# An antibody Fv against an Lrp/AsnC family regulator

A tryptophan sat on a helix of our target, offering its broad indole ring to an approaching antibody. Beside it lay a stretch of loops and strands rich in charged side chains. The target was an Lrp/AsnC family transcriptional regulator from the TACK group, possibly just one domain of it.

The target sequence: MKSEKTVSAYVLITCDKGTEESVIEEIRHVDYVKEVQETFGAYNIIAKLVSRKAELIKKAISWQMRKISNVKSTLLLMEV

The starting Fv: VH: QVQLVQSGAELKKPGSSVKVSCKASGYDFDDYIINWVKQAPGQGLEWIGRIDPITDKKHYNQDFKDKATLTVDKSTNTAYMELSSLRSEDTAVYYCARSPFGILLDWGQGTLVTVSS VL: DIQMTQSPSTLSASVGDRVTITCKASENIDIYLSWYQQKPGKAPKLLIYGASILHTGVPSRFSGSGSGTDFTLTISSLQPDDFATYYCGQNYSPPLTFGQGTKVEVK

Co-folded model of the target and the binder:
């Protein structure tokens, strides 16, 4: 049963200006999200997702994260 | 084959607590979220909350935030829900269900908790 | 919280009938809706997710349609095994919420 390894991913997120706090709160409820915080620069938010299957992380992004109304873009960075 | 096997029925007095277990098999326990659902006698379904076994993140329905406590034991592939300060309106069948993305794929058989004086 | 309203509450039908159950959400939930079947004394069983996607092992006589706020579960030709209570449930936004159920019973 127990998988020996987890896969981590970071998602860089842009959102509508001034919506960072509300978007962060919605991201906290996305499956497999371990951490989320505001950033400066080209992206407003970074989230860390953890699962034993990269496919589940990708589905959490496409099904749950991208539907958040103020989210404009996401960039997935899989940890090797 | 996926199975979620819950602990047996409980008869409790008001003011006490109960801990319901949900033992999973047939899949990688850590890959899926465990949800808990209440069904009062003759009533519909009410979502209590969920727990992610890897991150230990929990999300509770606000109506159950002060009632239910969700935990997991990854070494035994078992999820637990503890209900505190039991009252008569807590009498219900409680289900565990595994999900990704809020889709409740597989359900336990249910645990009847009866609260009476 | 997103409220889910099912109709009818109870439906009497015969084997072979086409059965239609509707579910209305209080706000737009896109396609994030599931249908569950529950028989007395048993746990619910997933039938359909994503409004229209049949879960593995579910007979093709079950179909789902709709998006936004109005959703329909259809059983094209009712079988003896289909007498049960059906619930819709939304997974658009927590808390997960369910309709009050539709009991399909023998006529």
């Amino acid at each position: 049963m127990k998988s020996e390894k987890t896969v981590s991913a970071y998602v860089l997120i842009t959102c509508d200006k001034g919506t960072e706090e509300s978007v962060i709160e919605e991201i906290r409820h996305v499956d497999y999200v371990k951490e989320v915080q505001e950033t400066f620069g080209a992206y407003n938010i970074i989230a860390k997702l953890v699962s034993r299957k990269a496919e589940l992380i990708k589905k959490a992004i496409s099904w749950q994260m991208r539907k958040i109304s103020n989210v404009k873009s996401t960039l997935l960075l899989m940890e090797v | 084959q996926v199975q979620l096997v819950q602990s047996g029925a409980e008869l409790k007095k008001p003011g006490s607590s109960v801990k319901v277990s949900c033992k999973a098999s047939g899949y990688d326990f850590d890959d899926y979220i465990i949800n808990w659902v209440k069904q009062a006698p003759g009533q519909g379904l009410e979502w209590i909350g969920r727990i992610d076994p890897i991150t230990d993140k929990k999300h509770y329905n606000q109506d159950f935030k002060d009632k239910a406590t969700l935990t997991v034991d990854k070494s035994t592939n078992t999820a637990y829900m503890e209900l505190s300060s039991l009252r008569s309106e807590d009498t219900a069948v409680y289900y565990c269900a595994r999900s990704p993305f809020g889709i409740l794929l597989d359900w336990g058989q249910g645990t009847l908790v009866t609260v009476s004086s | 919280d997103i409220q889910m309203t099912q109709s009818p509450s109870t439906l009497s039908a015969s084997v072979g009938d086409r059965v239609t159950i509707t579910c209305k959400a209080s706000e737009n939930i896109d396609i994030y809706l599931s249908w569950y079947q529950q028989k007395p004394g048993k746990a619910p069983k997933l039938l359909i997710y994503g409004a229209s996607i049949l879960h593995t092992g579910v007979p093709s006589r079950f179909s789902g349609s709709g998006s936004g706020t109005d959703f329909t579960l259809t059983i094209s030709s009712l079988q003896p095994d289909d007498f049960a209570t059906y619930y819709c449930g939304q997974n658009y936004s927590p808390p997960l919420t369910f309709g009050q159920g539709t009991k399909v019973e023998v006529k």

Nothing was tested at the bench; all structures and effects on binding came from computation. Residues were numbered sequentially along each chain, and I will mark the antibody's with VH or VL. A script chose the replacements, and each variant was built on and compared with the incumbent, the best design up to that point.

## H29 and the helical face

When VH H59->Y and VL Y49->F were introduced, the predicted complex was weaker. In CDR-H2, the tyrosine kept the histidine's contact with target H29 and added a hydrogen bond to it. In the VL framework, the phenylalanine gave up a faint contact with target W63. The extra hydrogen bond did not carry the pair, and either replacement could have caused the loss.

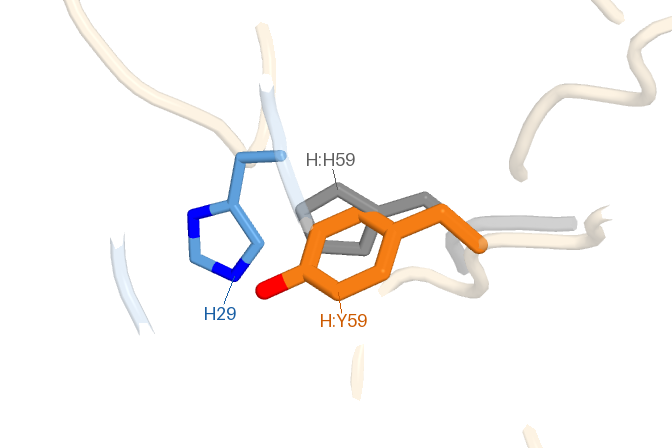
VH H59->Y beside target H29, with the old side chain gray, the new one orange and target residues blue. Only one of the repeated predictions is pictured each time, with dashes for its possible hydrogen bonds; the description keeps to bonds found in a majority of the models.

For VH F101->Y with VL N91->Q, the computed effect on binding was about nil. VH F101, in CDR-H3, lay against target D31, Y32, K59, A60 and Q64, with a backbone hydrogen bond to D31. Tyrosine kept all this, touched target W63 and hydrogen-bonded to the backbone of target L56, while the CDR-L3 glutamine lost a marginal contact with W63. There seemed to be room for the hydroxyl, but the incumbent stayed.

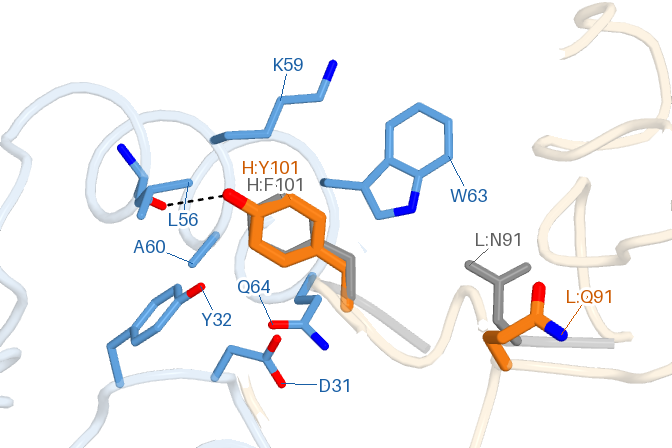
VH F101->Y and VL N91->Q with target D31, Y32, L56, K59, A60, W63 and Q64.

Next came VL P94->S in CDR-L3, and the outcome was a predicted improvement. Proline had simply rested against target H29; serine held that contact and added a hydrogen bond. A small hydroxyl plausibly suited the polar imidazole, even though the salt bridge from VH R50 to target D31 disappeared. This variant became the incumbent.

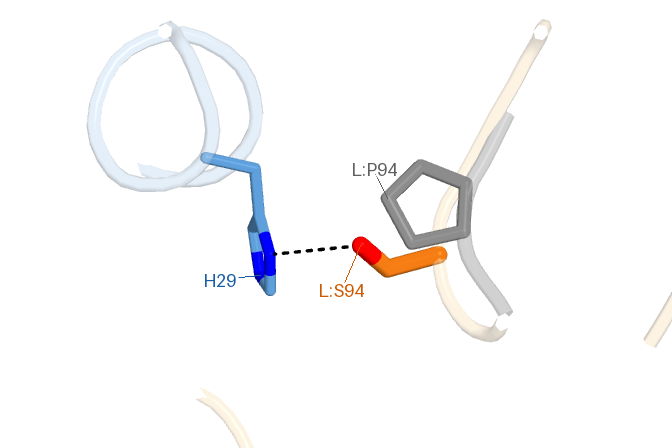
VL P94->S beside target H29.

Against that incumbent, VL Y92->F likely tied on predicted binding and was not kept. Both rings lay against target K67, and the hydrogen bond to it survived because it came from the CDR-L3 backbone. VH I33 also gained contact with target D31. The tyrosine hydroxyl appeared dispensable.

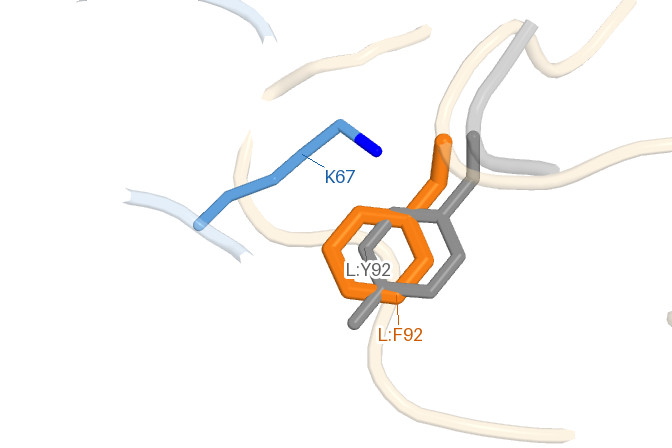
VL Y92->F beside target K67.

## The patch around R52

With VH I54->V, the modelled complex was weaker. At this CDR-H2 position, isoleucine had reached target T6, V50 and S51, whereas valine reached only V50. Both are hydrophobic and branched, so the missing carbon probably left the patch less well filled.

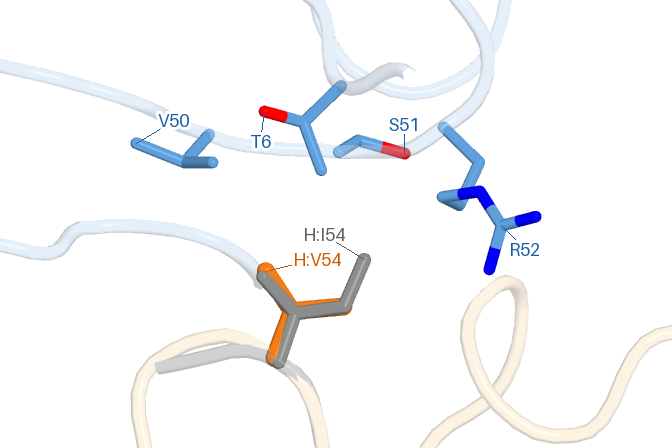
VH I54->V with target T6, V50, S51 and R52.

The predicted effect of VH D30->E, in CDR-H1, was neutral. Glutamate reproduced the aspartate's contact and salt bridge with target R52, and VH I33 again picked up target D31. A flexible arginine could presumably accommodate either length of acid. The incumbent stood.

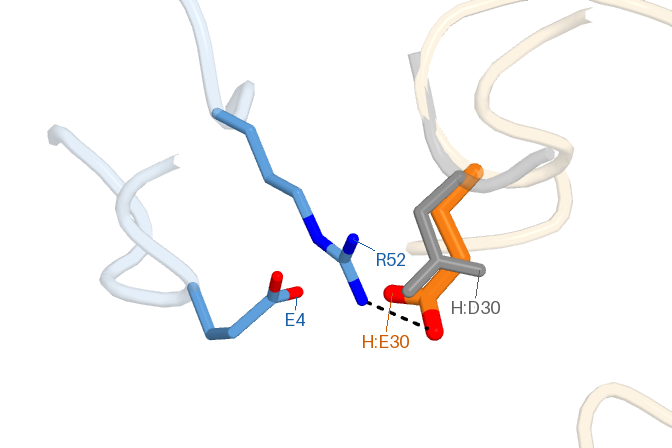
VH D30->E with target E4 and R52.

The script then paired VH D28->I with VH F101->Y, and computed binding was essentially unchanged. In CDR-H1, isoleucine settled against target R52, which aspartate had only grazed. The tyrosine again bonded to the backbone of target L56, but lost contact with target W63. Nearby, VH D30 lost its salt bridge to target R52, and VH D31 traded packing on target K53 for L56. Gains and losses may have cancelled, and neither replacement was kept.

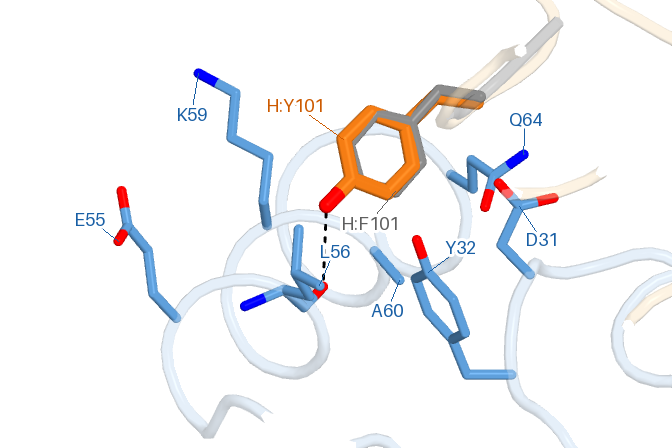
VH F101->Y with target D31, Y32, E55, L56, K59, A60 and Q64.

## CDR-H3 and CDR-H1

Against the incumbent, VH F101->R lost heavily on predicted binding. The variant could not be placed reliably on the target, so I cannot describe its contacts. The phenyl ring had occupied a surface formed partly by target Y32, A60 and the long side chain of K59. A flexible, positive arginine was probably a poor substitute there.

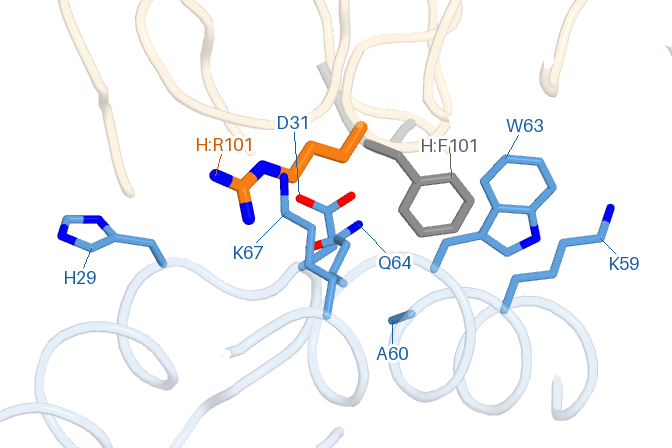
VH F101->R with target H29, D31, K59, A60, W63, Q64 and K67.

When VH F101->S was introduced, the predicted complex was far weaker, again with no trustworthy binding arrangement. Serine added no charge but removed nearly all the bulk, suggesting that this site needed to be filled.

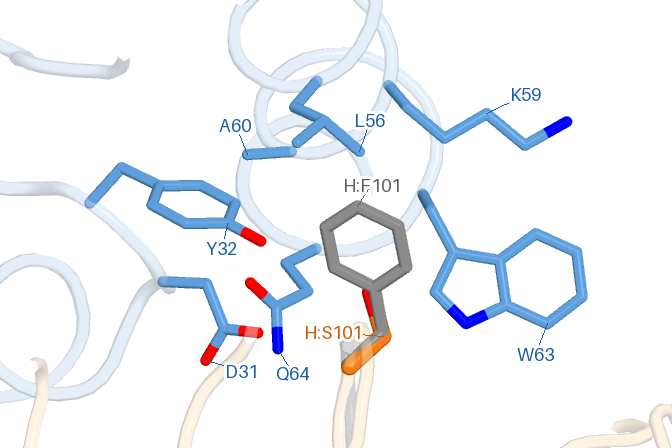
VH F101->S, laid onto the earlier design's pose, with target D31, Y32, L56, K59, A60, W63 and Q64.

For VH D28->Y with VH I33->L, both in CDR-H1, the computed effect was favorable. Tyrosine lay against target R52, and leucine made firm contact with target D31 and Y32, where the old side chains had only brushed them. VH D31 gained target L56, while VH D30 lost its salt bridge to target R52. Aromatic rings often pair well with arginine, and leucine's different branching may have fitted better, but the credit could not be divided. Both entered the new incumbent.

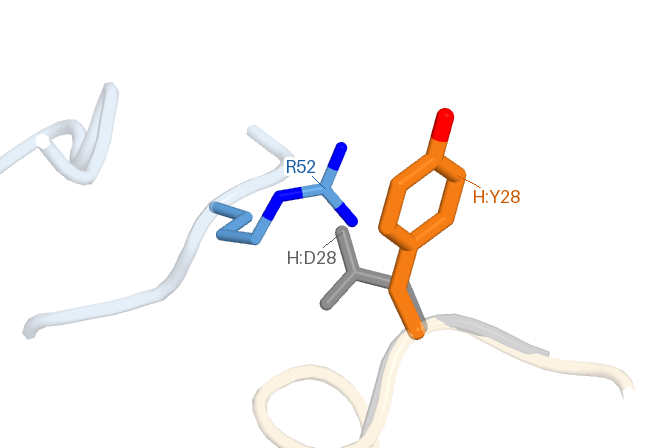
VH D28->Y beside target R52.

The next variant combined VH T55->D with VH F101->S, and the outcome was a steep predicted decline. The CDR-H2 threonine had touched target K34, a conceivable partner for an acid, but no dependable structure of the complex emerged. Since the serine alone had been so damaging, this said little about the aspartate.

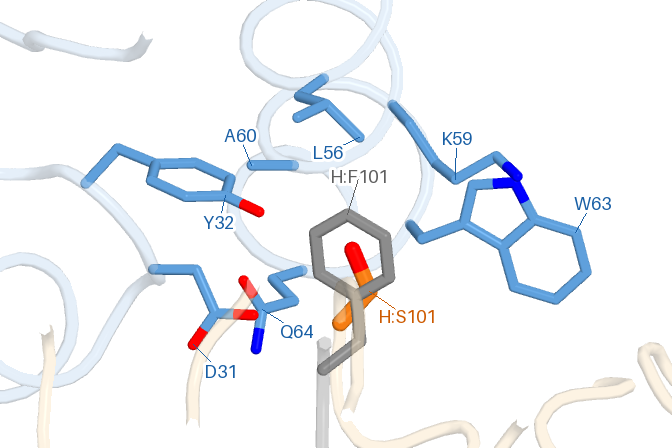
VH F101->S with target D31, Y32, L56, K59, A60, W63 and Q64.

## Around W63 and K67

Set against the incumbent, VL Y32->E likely lost on predicted binding. This CDR-L1 tyrosine had lain against target W63 and K67 and hydrogen-bonded to the W63 backbone. Glutamate exchanged all that for a salt bridge to K67. Elsewhere, VH F101 replaced VH I103 against target W63, VH R50 regained its salt bridge to target D31, and VH D31 left target L56. The new charge pairs apparently could not repay the loss of a ring that both packed and donated a hydrogen bond.

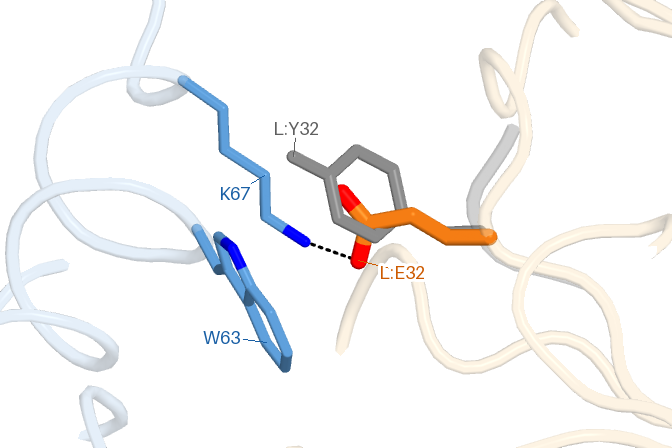
VL Y32->E with target W63 and K67.

With VH Y32->T and VL Y92->L together, the modelled complex was much weaker. In CDR-H1, threonine skimmed target Y32 just as the tyrosine had. The leucine, however, lost both the packing and the backbone hydrogen bond to target K67, and VH I103 again ceded target W63 to VH F101. A flat ring may be needed to hold the lysine, although the VH replacement could also have disturbed its own loop.

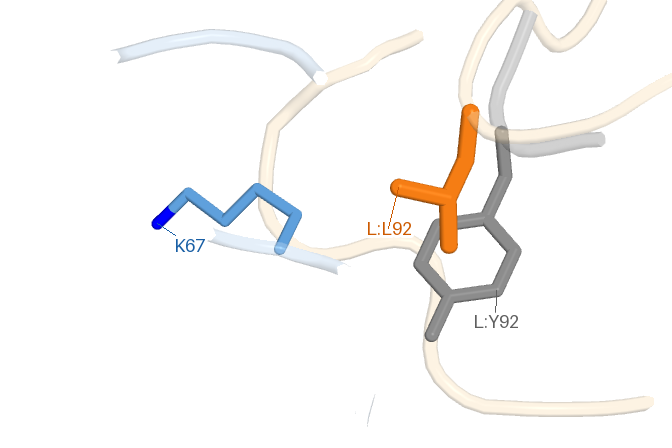
VL Y92->L beside target K67.

The computed effect of VH F101->M was unfavorable. Methionine kept the backbone hydrogen bond to target D31 and touched target K59, W63 and Q64, but no longer packed against D31, Y32 or A60. VH D31 also lost its salt bridge to target K53. Hydrophobicity alone seemed insufficient without the breadth of a ring.

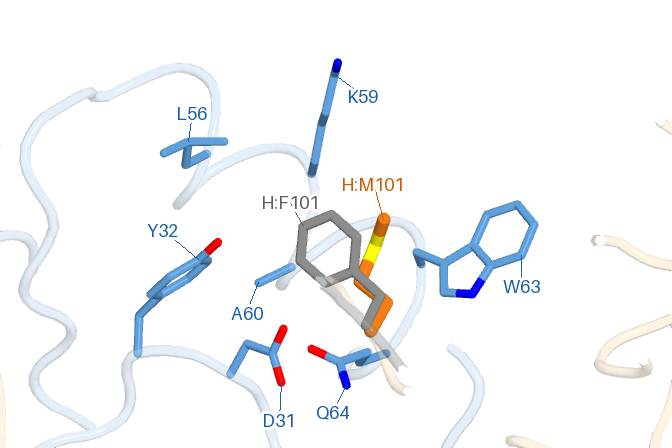
VH F101->M with target D31, Y32, L56, K59, A60, W63 and Q64.

VL Y92->F was then tried on the current incumbent, and predicted binding showed no real change. The packing and backbone hydrogen bond to target K67 both persisted, again suggesting that the ring mattered more than its hydroxyl. Tyrosine stayed.

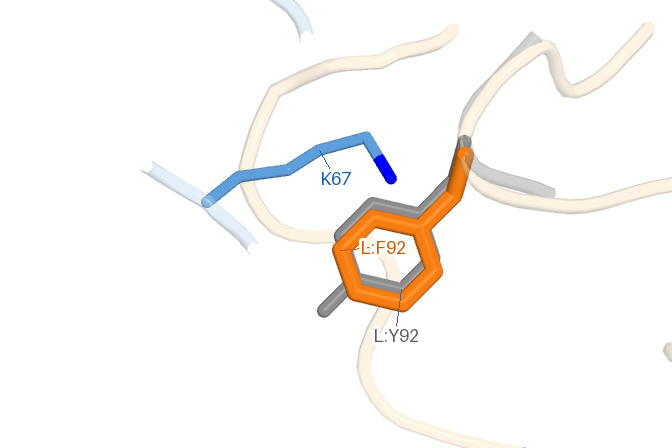
VL Y92->F beside target K67.

## The VH loops

Against this incumbent, VH F101->S on its own lost by a wide predicted margin. This time the contacts could be read: the backbone still bonded to target D31, but serine touched only target W63 and Q64. VH D31 lost its salt bridge to target K53, and a new contact between VH Y28 and target M1 did not compensate. The backbone bond apparently achieved little without the ring's packing.

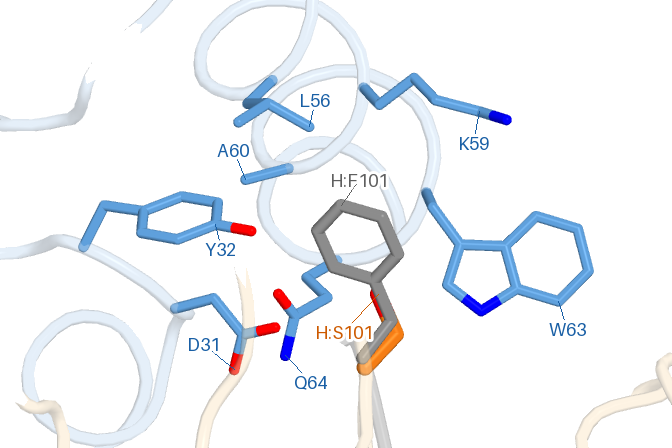
VH F101->S with target D31, Y32, L56, K59, A60, W63 and Q64.

When VH D31->G was introduced in CDR-H1, the predicted complex was far weaker. Aspartate had formed salt bridges with target R52 and K53 and packed against R52 and L56; glycine retained only the backbone hydrogen bond to target Y32. VH D30 recovered its salt bridge to target R52, but VH K57 lost a hydrogen bond to the backbone of target K34. The basic pair probably needed an acid at precisely this spot, and glycine may also have loosened the loop.

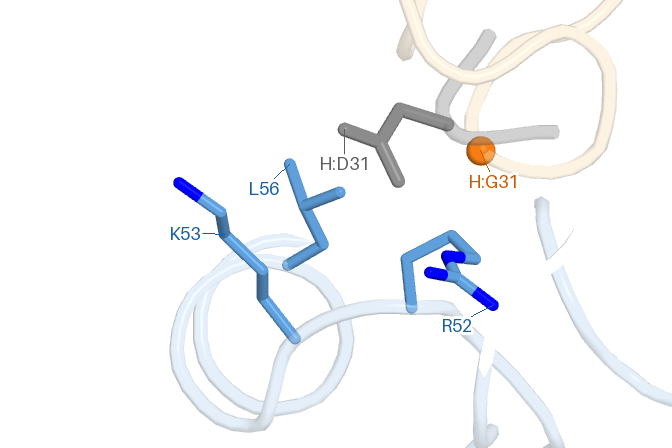
VH D31->G with target R52, K53 and L56.

For VH D30->E with VH P53->I, the computed effect was favorable, and both were kept. The aspartate had touched target R52 but sat near the like charge of target E4; glutamate made no lasting contact. Neither proline nor isoleucine at the CDR-H2 position engaged the target, yet neighboring VH D52 gained a hydrogen bond to the backbone of target Y32, and VH T55 came to rest against that residue. Relief of repulsion or a reshaped loop could explain the gain. VH D30->E alone had been neutral, but on an earlier incumbent, so the cause remained open.

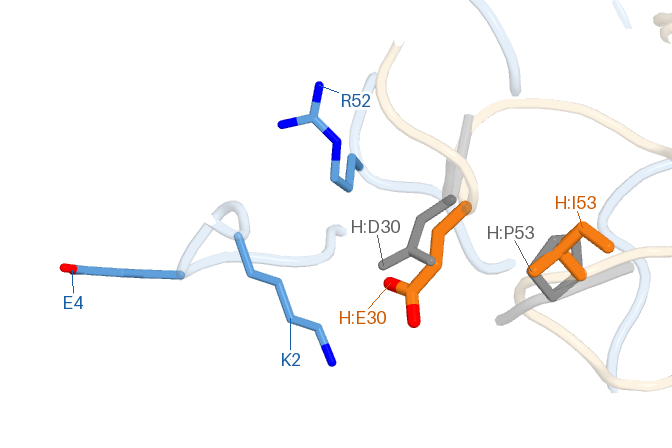
VH D30->E and VH P53->I with target K2, E4 and R52.

## What the target wanted

That last variant was the best overall, with a confidently modelled interface and far better predicted binding than the start. It carried VH D28->Y, D30->E, I33->L and P53->I, along with VL P94->S.

The final Fv: VH: QVQLVQSGAELKKPGSSVKVSCKASGYYFEDYLINWVKQAPGQGLEWIGRIDIITDKKHYNQDFKDKATLTVDKSTNTAYMELSSLRSEDTAVYYCARSPFGILLDWGQGTLVTVSS VL: DIQMTQSPSTLSASVGDRVTITCKASENIDIYLSWYQQKPGKAPKLLIYGASILHTGVPSRFSGSGSGTDFTLTISSLQPDDFATYYCGQNYSSPLTFGQGTKVEVK

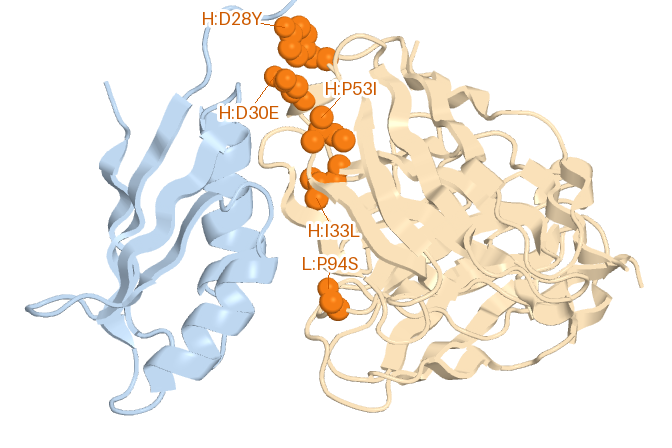
The whole final complex, with the target pale blue, the binder pale orange and side chains that differ from the start as orange spheres.

The predictions favored an aromatic ring at VH 101, against target D31, Y32, K59, A60 and Q64, and an acid at VH 31, facing target R52 and K53. They favored tyrosine at VL 32 for target W63 and K67, tyrosine or phenylalanine at VL 92 for K67, and the reach of isoleucine at VH 54 for target V50 and S51.

Around that core, serine was preferred to proline at VL 94, although its contact with target H29 did not persist in the final model. VH Y28 with L33, and VH E30 with I53, were supported only as pairs.

The predictions argued against small, charged or flexible side chains at VH 101, against shortening VH 54 or stripping the acid from VH 31, and against trading the VL 32 ring for a salt bridge. Above all, they favored broad rings on the helical face and a well-placed acid at the basic loop.